The target was a sulfite reductase from unclassified Desulfobacterales, or possibly one domain of it: MPTVEYEGKTFTVDEDGFIDNFENWSPEWVRYVKTVEGIEELNDEHHKCVDFLQEYYKKNGIAPMVRVFSKVTGYKLKHIYELFPSGPGKGACKMAGLPKPTGCV

The starting antibody Fv, with heavy (HC) and light (LC) chains each numbered sequentially: VH: EVQLQQSGAELVRPGALVKLSCKASGFNLTNIIMHWVKQRPEQGLEWIGWIFAGFGLTIYDPRFRGKASITADTSSNTAYLQLSSLTSEDAAVYYCATDTGGNTDVMEYWGQGTTLTVSA VL: DIQMTQSPSSLFASLGGKVTITCKASQDILKYLAWFQHKPGKGPRLLIHYASKLAPGIPSRFSGSGSGRDYSFSISNLEPEDIATYYCLQTSDGDTFGGGTKLEIK

All structures and binding changes here came from computational prediction rather than experiment.

## Round 1

HC T104S with LC D95Q, compared with the parent (the best design so far), was predicted to reduce affinity sharply. In the third heavy-chain binding loop, CDR-H3, Thr104 had hydrogen-bonded to the backbone of target Gly103 and rested against target Val105. LC Asp95 had formed a salt bridge with target Arg67. Serine lacks threonine's methyl group and glutamine is uncharged, so either could have mattered, but the variant could not be placed reliably.

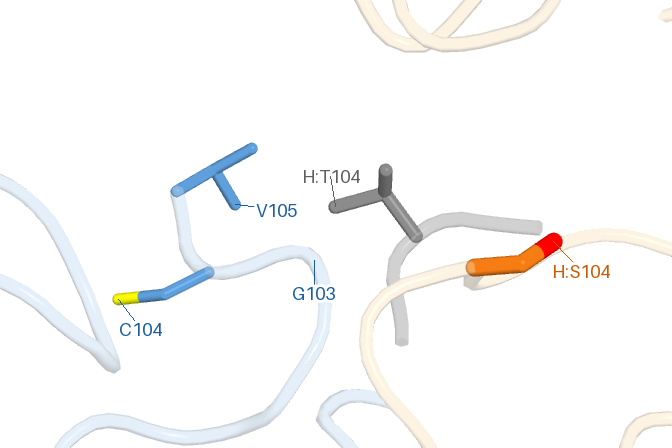
HC T104S overlaid on the parent's pose near target Gly103, Cys104 and Val105, with the old side chain gray, the new orange and the target blue. Each close-up shows one of several predicted models, with close polar atoms joined by dashes; the text follows the consensus of the predictions, so the two can differ.

## Round 2

For HC D99I and T104R, the prediction was binding about as tight as the parent's. HC Ile99 traded a salt bridge with target Arg67 for nonpolar contact with target Met65, while HC Arg104 only grazed target Gly103. LC Thr91 lost touch with Arg67, but HC Asp105 formed a new salt bridge to it, perhaps compensating for the missing acid. The parent stayed.

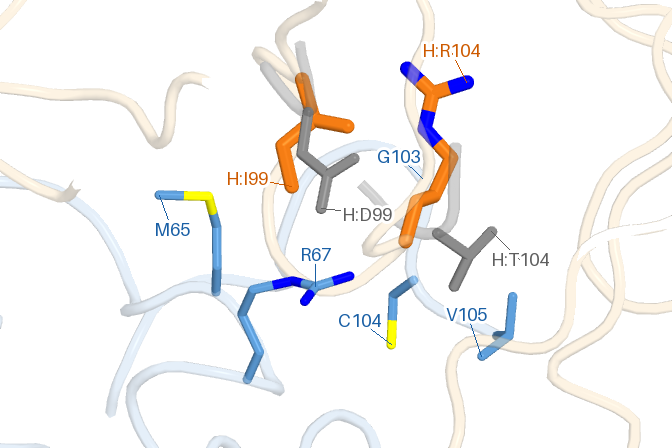
HC D99I and T104R with target Met65, Arg67 and Gly103 to Val105.

## Round 3

With HC I33Y, F55H and G101K and LC D93Y applied, predicted binding fell steeply. HC Ile33 had lain against target Met65 and Arg67, HC Phe55 against target Tyr56, and HC Gly101 just within reach of Met65. LC D93Y removed the acid paired with target Lys76. No trustworthy structure emerged to apportion the loss.

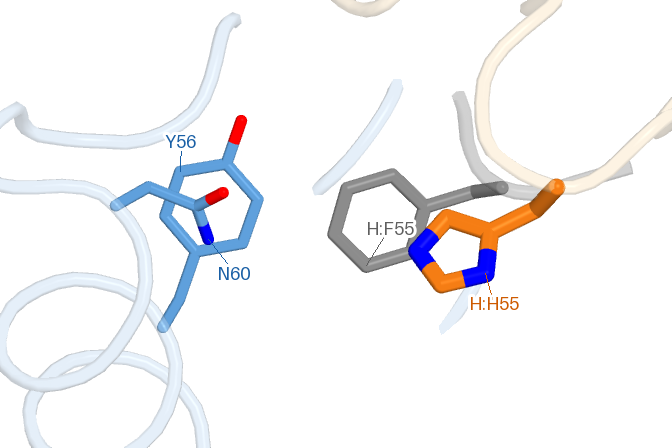
HC F55H overlaid on the parent's pose near target Tyr56 and Asn60.

## Round 4

HC F52Y with LC Y32L was predicted to weaken affinity greatly. HC Tyr52 kept target Val68 and gained a hydrogen bond to target Tyr56, but left target Met65. LC Leu32 kept target Leu77 while losing both packing and hydrogen bonding with target Tyr81. The new hydrogen bond apparently could not offset the lost contacts.

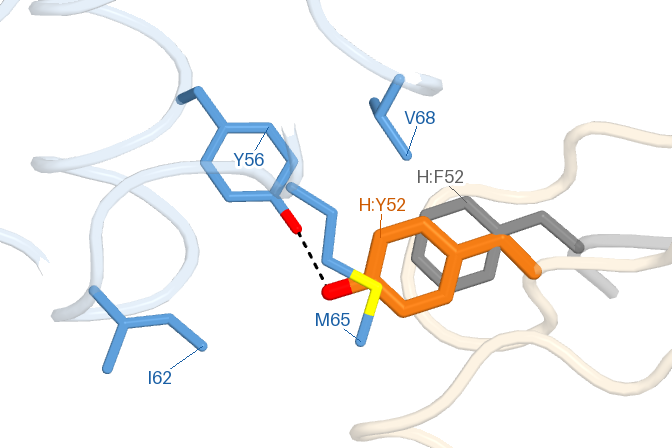
HC F52Y with target Tyr56, Ile62, Met65 and Val68.

## Round 5

The HC I33W and T104Y variant was expected to bind far more loosely. Both mutations put large rings where compact, branched side chains had met the target, at its Met65 and Arg67 and its Val105 respectively. Crowding was plausible, though the pose was too uncertain to confirm it.

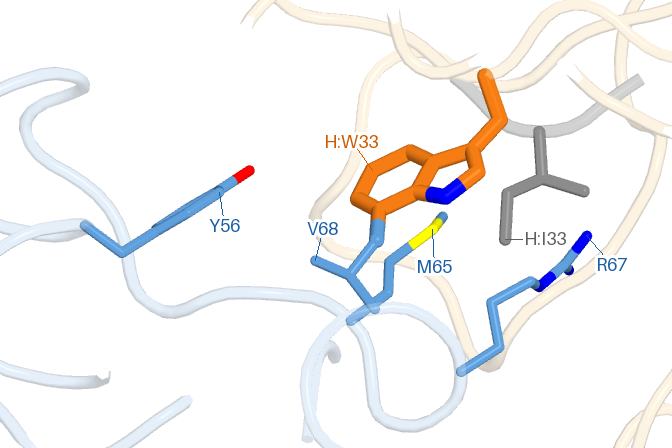
HC I33W with target Tyr56, Met65, Arg67 and Val68.

## Round 6

With LC L30W and D95T, computed binding was much reduced. LC Leu30 had nestled against the target's helical Leu77, Lys78 and Tyr81, where tryptophan may have been too large. LC Thr95 could not supply a countercharge for target Arg67. Without a dependable model, both remained suspects.

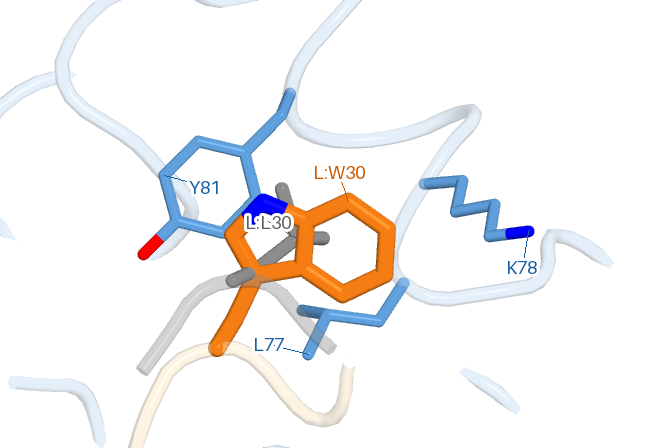
LC L30W with target Leu77, Lys78 and Tyr81.

## Round 7

HC I33R, F55Y and T104N with LC D93N were predicted to lower affinity drastically. HC Arg33 introduced positive charge at a position adjoining target Arg67, and LC Asn93 removed the charge facing target Lys76. The other mutations added polarity beside target Tyr56 and Val105. Electrostatics offered a likely explanation, but the binding geometry was unresolved.

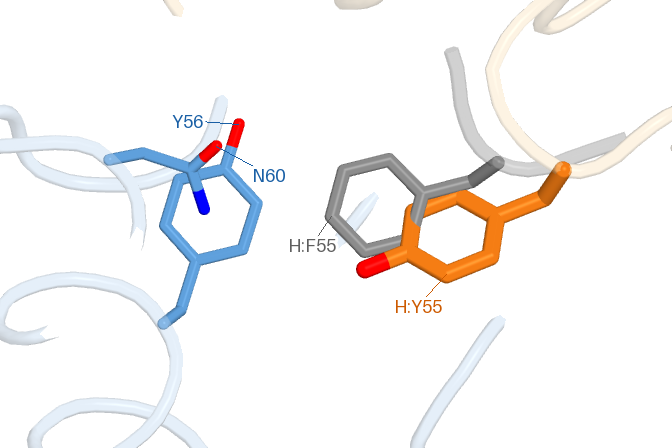
HC F55Y overlaid on the parent's pose near target Tyr56 and Asn60.

## Round 8

For HC G102F with LC Y32I, Y50M and D93Y, the model gave far looser binding and no credible pose. HC Gly102 had made a backbone-to-backbone hydrogen bond with target Thr102, a close approach that a ring might obstruct. The LC mutations removed the aromatics against target Tyr81 and Val105, along with the acid at target Lys76.

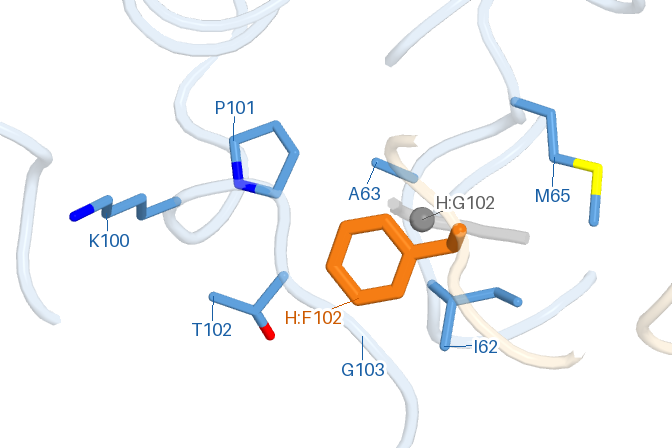
HC G102F with target Ile62, Ala63, Met65 and Lys100 to Gly103.

## Round 9

With HC I33Y, F55A, L57A and G101L in place, predicted binding dropped heavily. The alanines trimmed hydrophobic side chains that had covered target Tyr56 and Lys71, while the other mutations added bulk near target Met65. Cavities and crowding were both possible, since the complex could not be modelled with confidence.

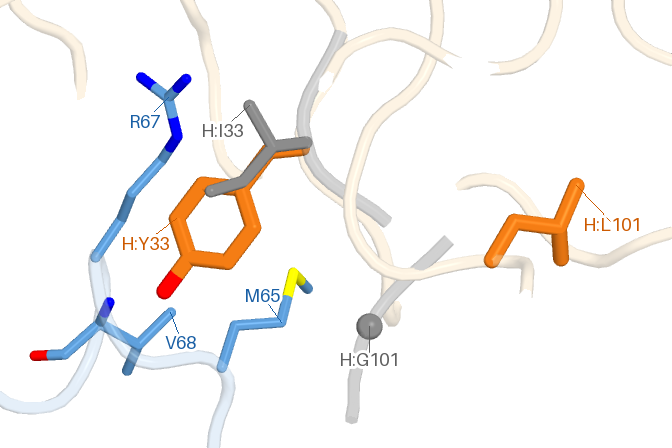
HC I33Y and G101L overlaid on the parent's pose near target Met65, Arg67 and Val68.

## Round 10

HC G102N and T104G with LC L30A and Y32F were predicted to reduce affinity severely. HC Asn102 lost the backbone hydrogen bond to target Thr102, and HC Gly104 and LC Ala30 made no stable contact. LC Phe32 still met target Leu77 and Tyr81 but had no hydroxyl for hydrogen bonding. The combined losses probably explained the decline.

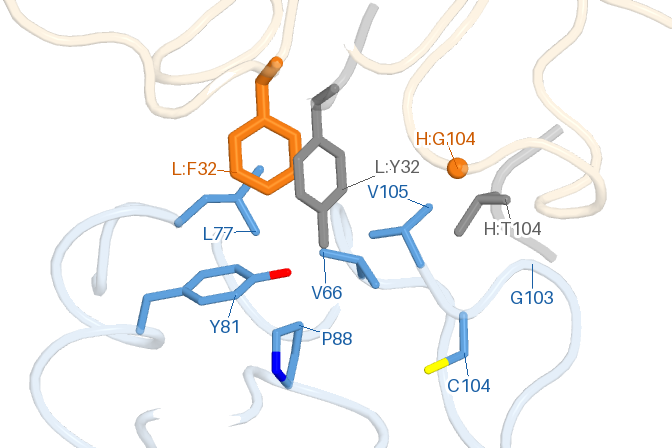
LC Y32F and HC T104G with target Val66, Leu77, Tyr81, Pro88 and Gly103 to Val105.

## Round 11

The HC G101E and D105E variant was predicted to bind more tightly. HC Asp105 had made no lasting contact, whereas Glu105, one methylene longer, lay against target Met65 and hydrogen-bonded to the backbone of target Val66. HC Glu101 only brushed target Ile62, Met65 and Thr102. The extra reach at 105 seemed the likelier benefit, though it was not tested alone. This variant became the parent.

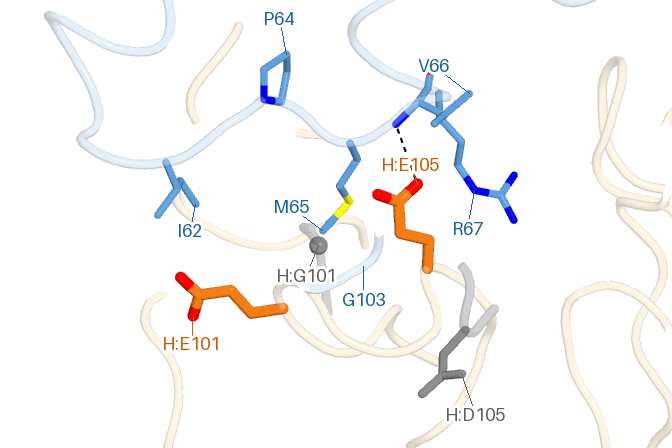
HC D105E and G101E with target Ile62, Pro64 to Arg67, and Gly103.

## Round 12

With HC N103R and E105D applied, modelled binding was reduced. HC Asp105 retained target Met65 but lost the hydrogen bond to target Val66, again suggesting that length mattered. HC Arg103, like the asparagine before it, made only glancing contact. Elsewhere, LC Tyr32 gained target Val66 and HC Leu57 lost target Lys71. The parent was kept.

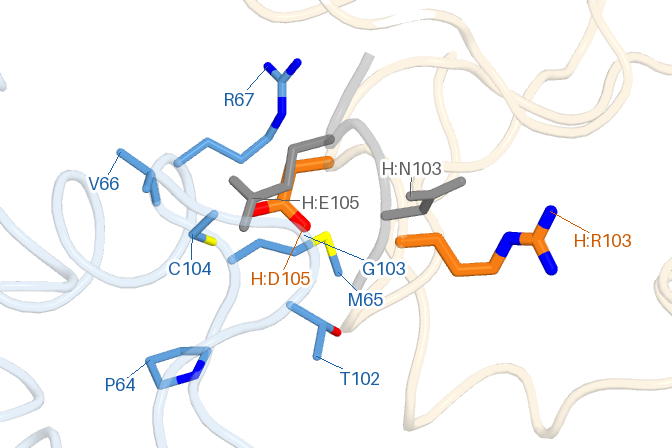
HC E105D and N103R with target Pro64 to Arg67 and Thr102 to Cys104.

## Round 13

HC H35E with LC Y32I, Y50M and S92I was predicted to cut affinity substantially. HC Glu35 formed a salt bridge with target Arg67, but HC Asp99 lost its own, so one pairing merely replaced another. LC Ile32 kept only target Leu77, giving up target Tyr81 and Val105, and LC Met50 also left Val105. New packing by LC Ile92 against Leu77 and HC Ile33 against target Val68 apparently did not compensate.

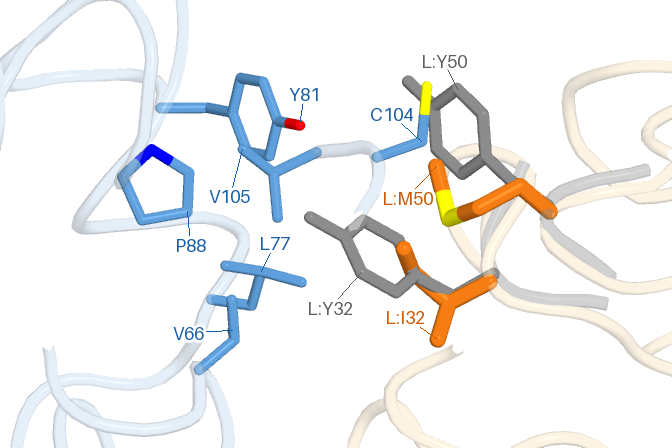
LC Y32I and Y50M with target Val66, Leu77, Tyr81, Pro88, Cys104 and Val105.

## Round 14

For HC D99W with LC K53I, the prediction was looser binding. HC Trp99 lost both target Met65 and the salt bridge with target Arg67, while LC position 53 stayed marginal, near target Val105. Unlike in round 2, no substitute salt bridge appeared, which may explain the different result.

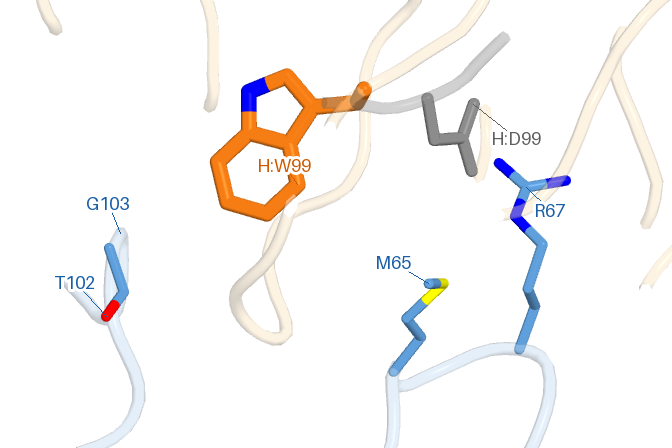
HC D99W with target Met65, Arg67, Thr102 and Gly103.

## Round 15

With HC H35K and F52A, expected binding was greatly reduced. HC Lys35 put positive charge beside target Arg67, presumably repelling it, and Arg67 lost its salt bridge to HC Asp99. HC Ala52 no longer reached target Val68. HC Phe55 took up Val68, and the backbones of LC Thr91 and Gly94 hydrogen-bonded to Arg67, but these adjustments seemed insufficient.

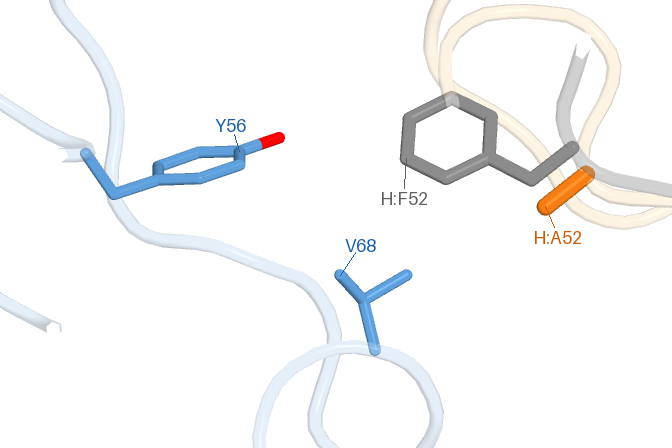
HC F52A with target Tyr56 and Val68.

## Round 16

HC N28S and I32L with LC L30F and G94D were predicted to enhance affinity. LC Asp94 made a salt bridge with target Lys71 where glycine had made no contact. LC Phe30 covered target Leu77, Lys78 and Tyr81, as leucine had, and neither HC position engaged the target. The gain came despite HC Leu57 leaving Lys71 and LC Tyr32 losing its packing and hydrogen bond with Tyr81. The new charge pair was a plausible cause, though not isolated. All four mutations passed into the new parent.

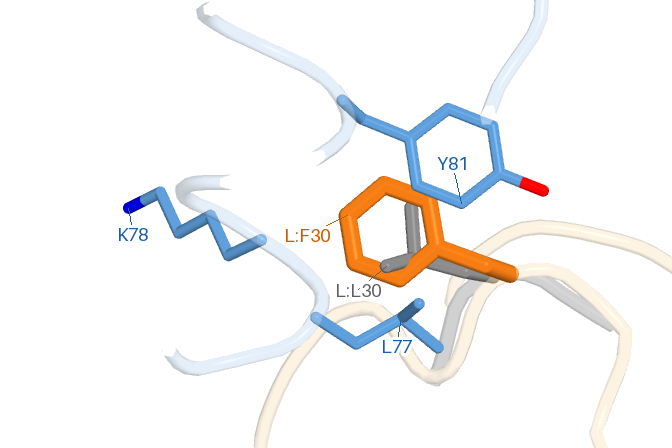
LC L30F with target Leu77, Lys78 and Tyr81.

## Round 17

The HC F55Y and N103E variant was predicted to bind much like the parent, which was retained. HC Tyr55 kept target Tyr56 and Val72 and also reached target Phe52, while HC Glu103 remained peripheral. HC Asp99 and Glu101 gained contact with target Met65, so additional contacts did not guarantee improvement. The result also suggested that F55Y had not driven the loss in round 7.

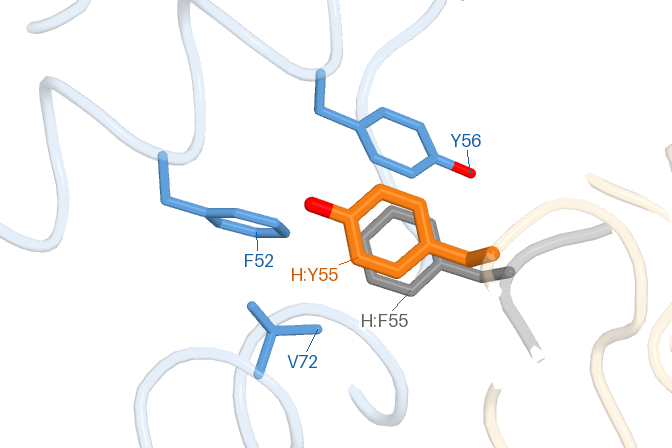
HC F55Y with target Phe52, Tyr56 and Val72.

## Round 18

With HC D99K and E101Y and LC Y32F and D93S applied, predicted binding fell sharply and the antibody adopted a different pose. HC Lys99 paired with target Asp51, HC Tyr101 met target His47, and LC Phe32 met target Phe22, Tyr57 and Lys58. LC Ser93 made no steady contact. Losing the acids that faced target Arg67 and Lys76 probably destabilized the original arrangement.

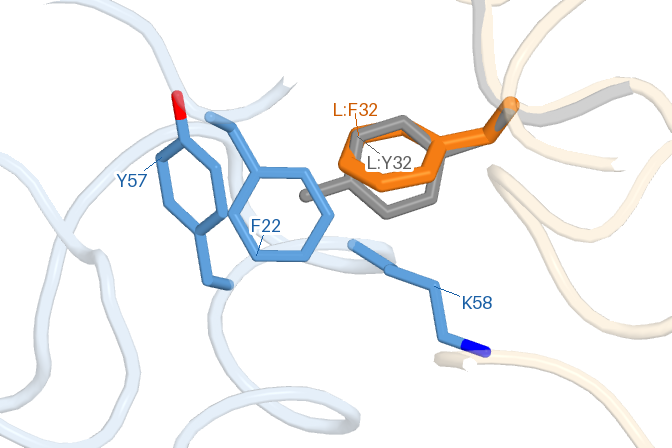
LC Y32F with target Phe22, Tyr57 and Lys58, the parent overlaid on the new pose.

## What the predictions favored

The best design came from round 16, carrying HC N28S, I32L, G101E and D105E and LC L30F and G94D: VH: EVQLQQSGAELVRPGALVKLSCKASGFSLTNLIMHWVKQRPEQGLEWIGWIFAGFGLTIYDPRFRGKASITADTSSNTAYLQLSSLTSEDAAVYYCATDTEGNTEVMEYWGQGTTLTVSA VL: DIQMTQSPSSLFASLGGKVTITCKASQDIFKYLAWFQHKPGKGPRLLIHYASKLAPGIPSRFSGSGSGRDYSFSISNLEPEDIATYYCLQTSDDDTFGGGTKLEIK

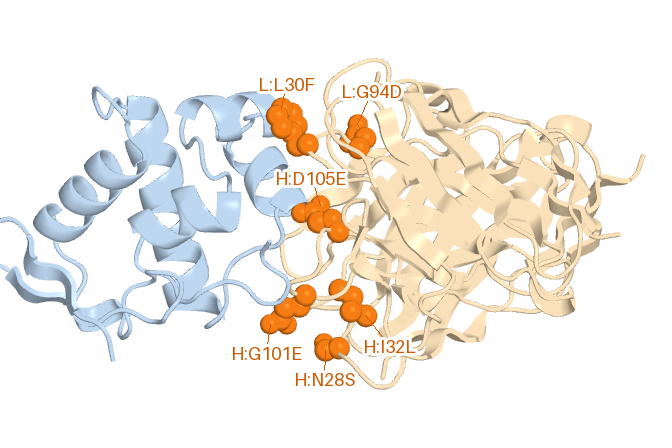
The final complex, with the target pale blue, the binder pale orange and the mutated side chains as orange spheres.

The predictions favored acids opposite the target's basic residues: HC Asp99 and LC Asp95 at Arg67, LC Asp93 at Lys76, and LC Asp94 at Lys71. They also leaned toward glutamate at HC 101 and 105, although neither was a principal contact in the final model.

Around these charges, they favored fitted hydrophobic or aromatic side chains. HC Ile33 lay against target Met65 and Arg67, HC Trp50 against Arg67 and Lys71, HC Ile59 against Lys71, and HC Phe52 against Val68. Phenylalanine or tyrosine at HC 55 covered target Tyr56 and Val72. LC Phe30 and Tyr32 shared target Leu77, while LC Tyr50 and HC Thr104 shared target Val105.

Because mutations always came in groups, the warnings were provisional. The predictions disfavored positive charge at HC 33, 35 or 99, removing an acid without a substitute, enlarging HC Ile33 or Gly102, and replacing HC Phe52 or LC Tyr32.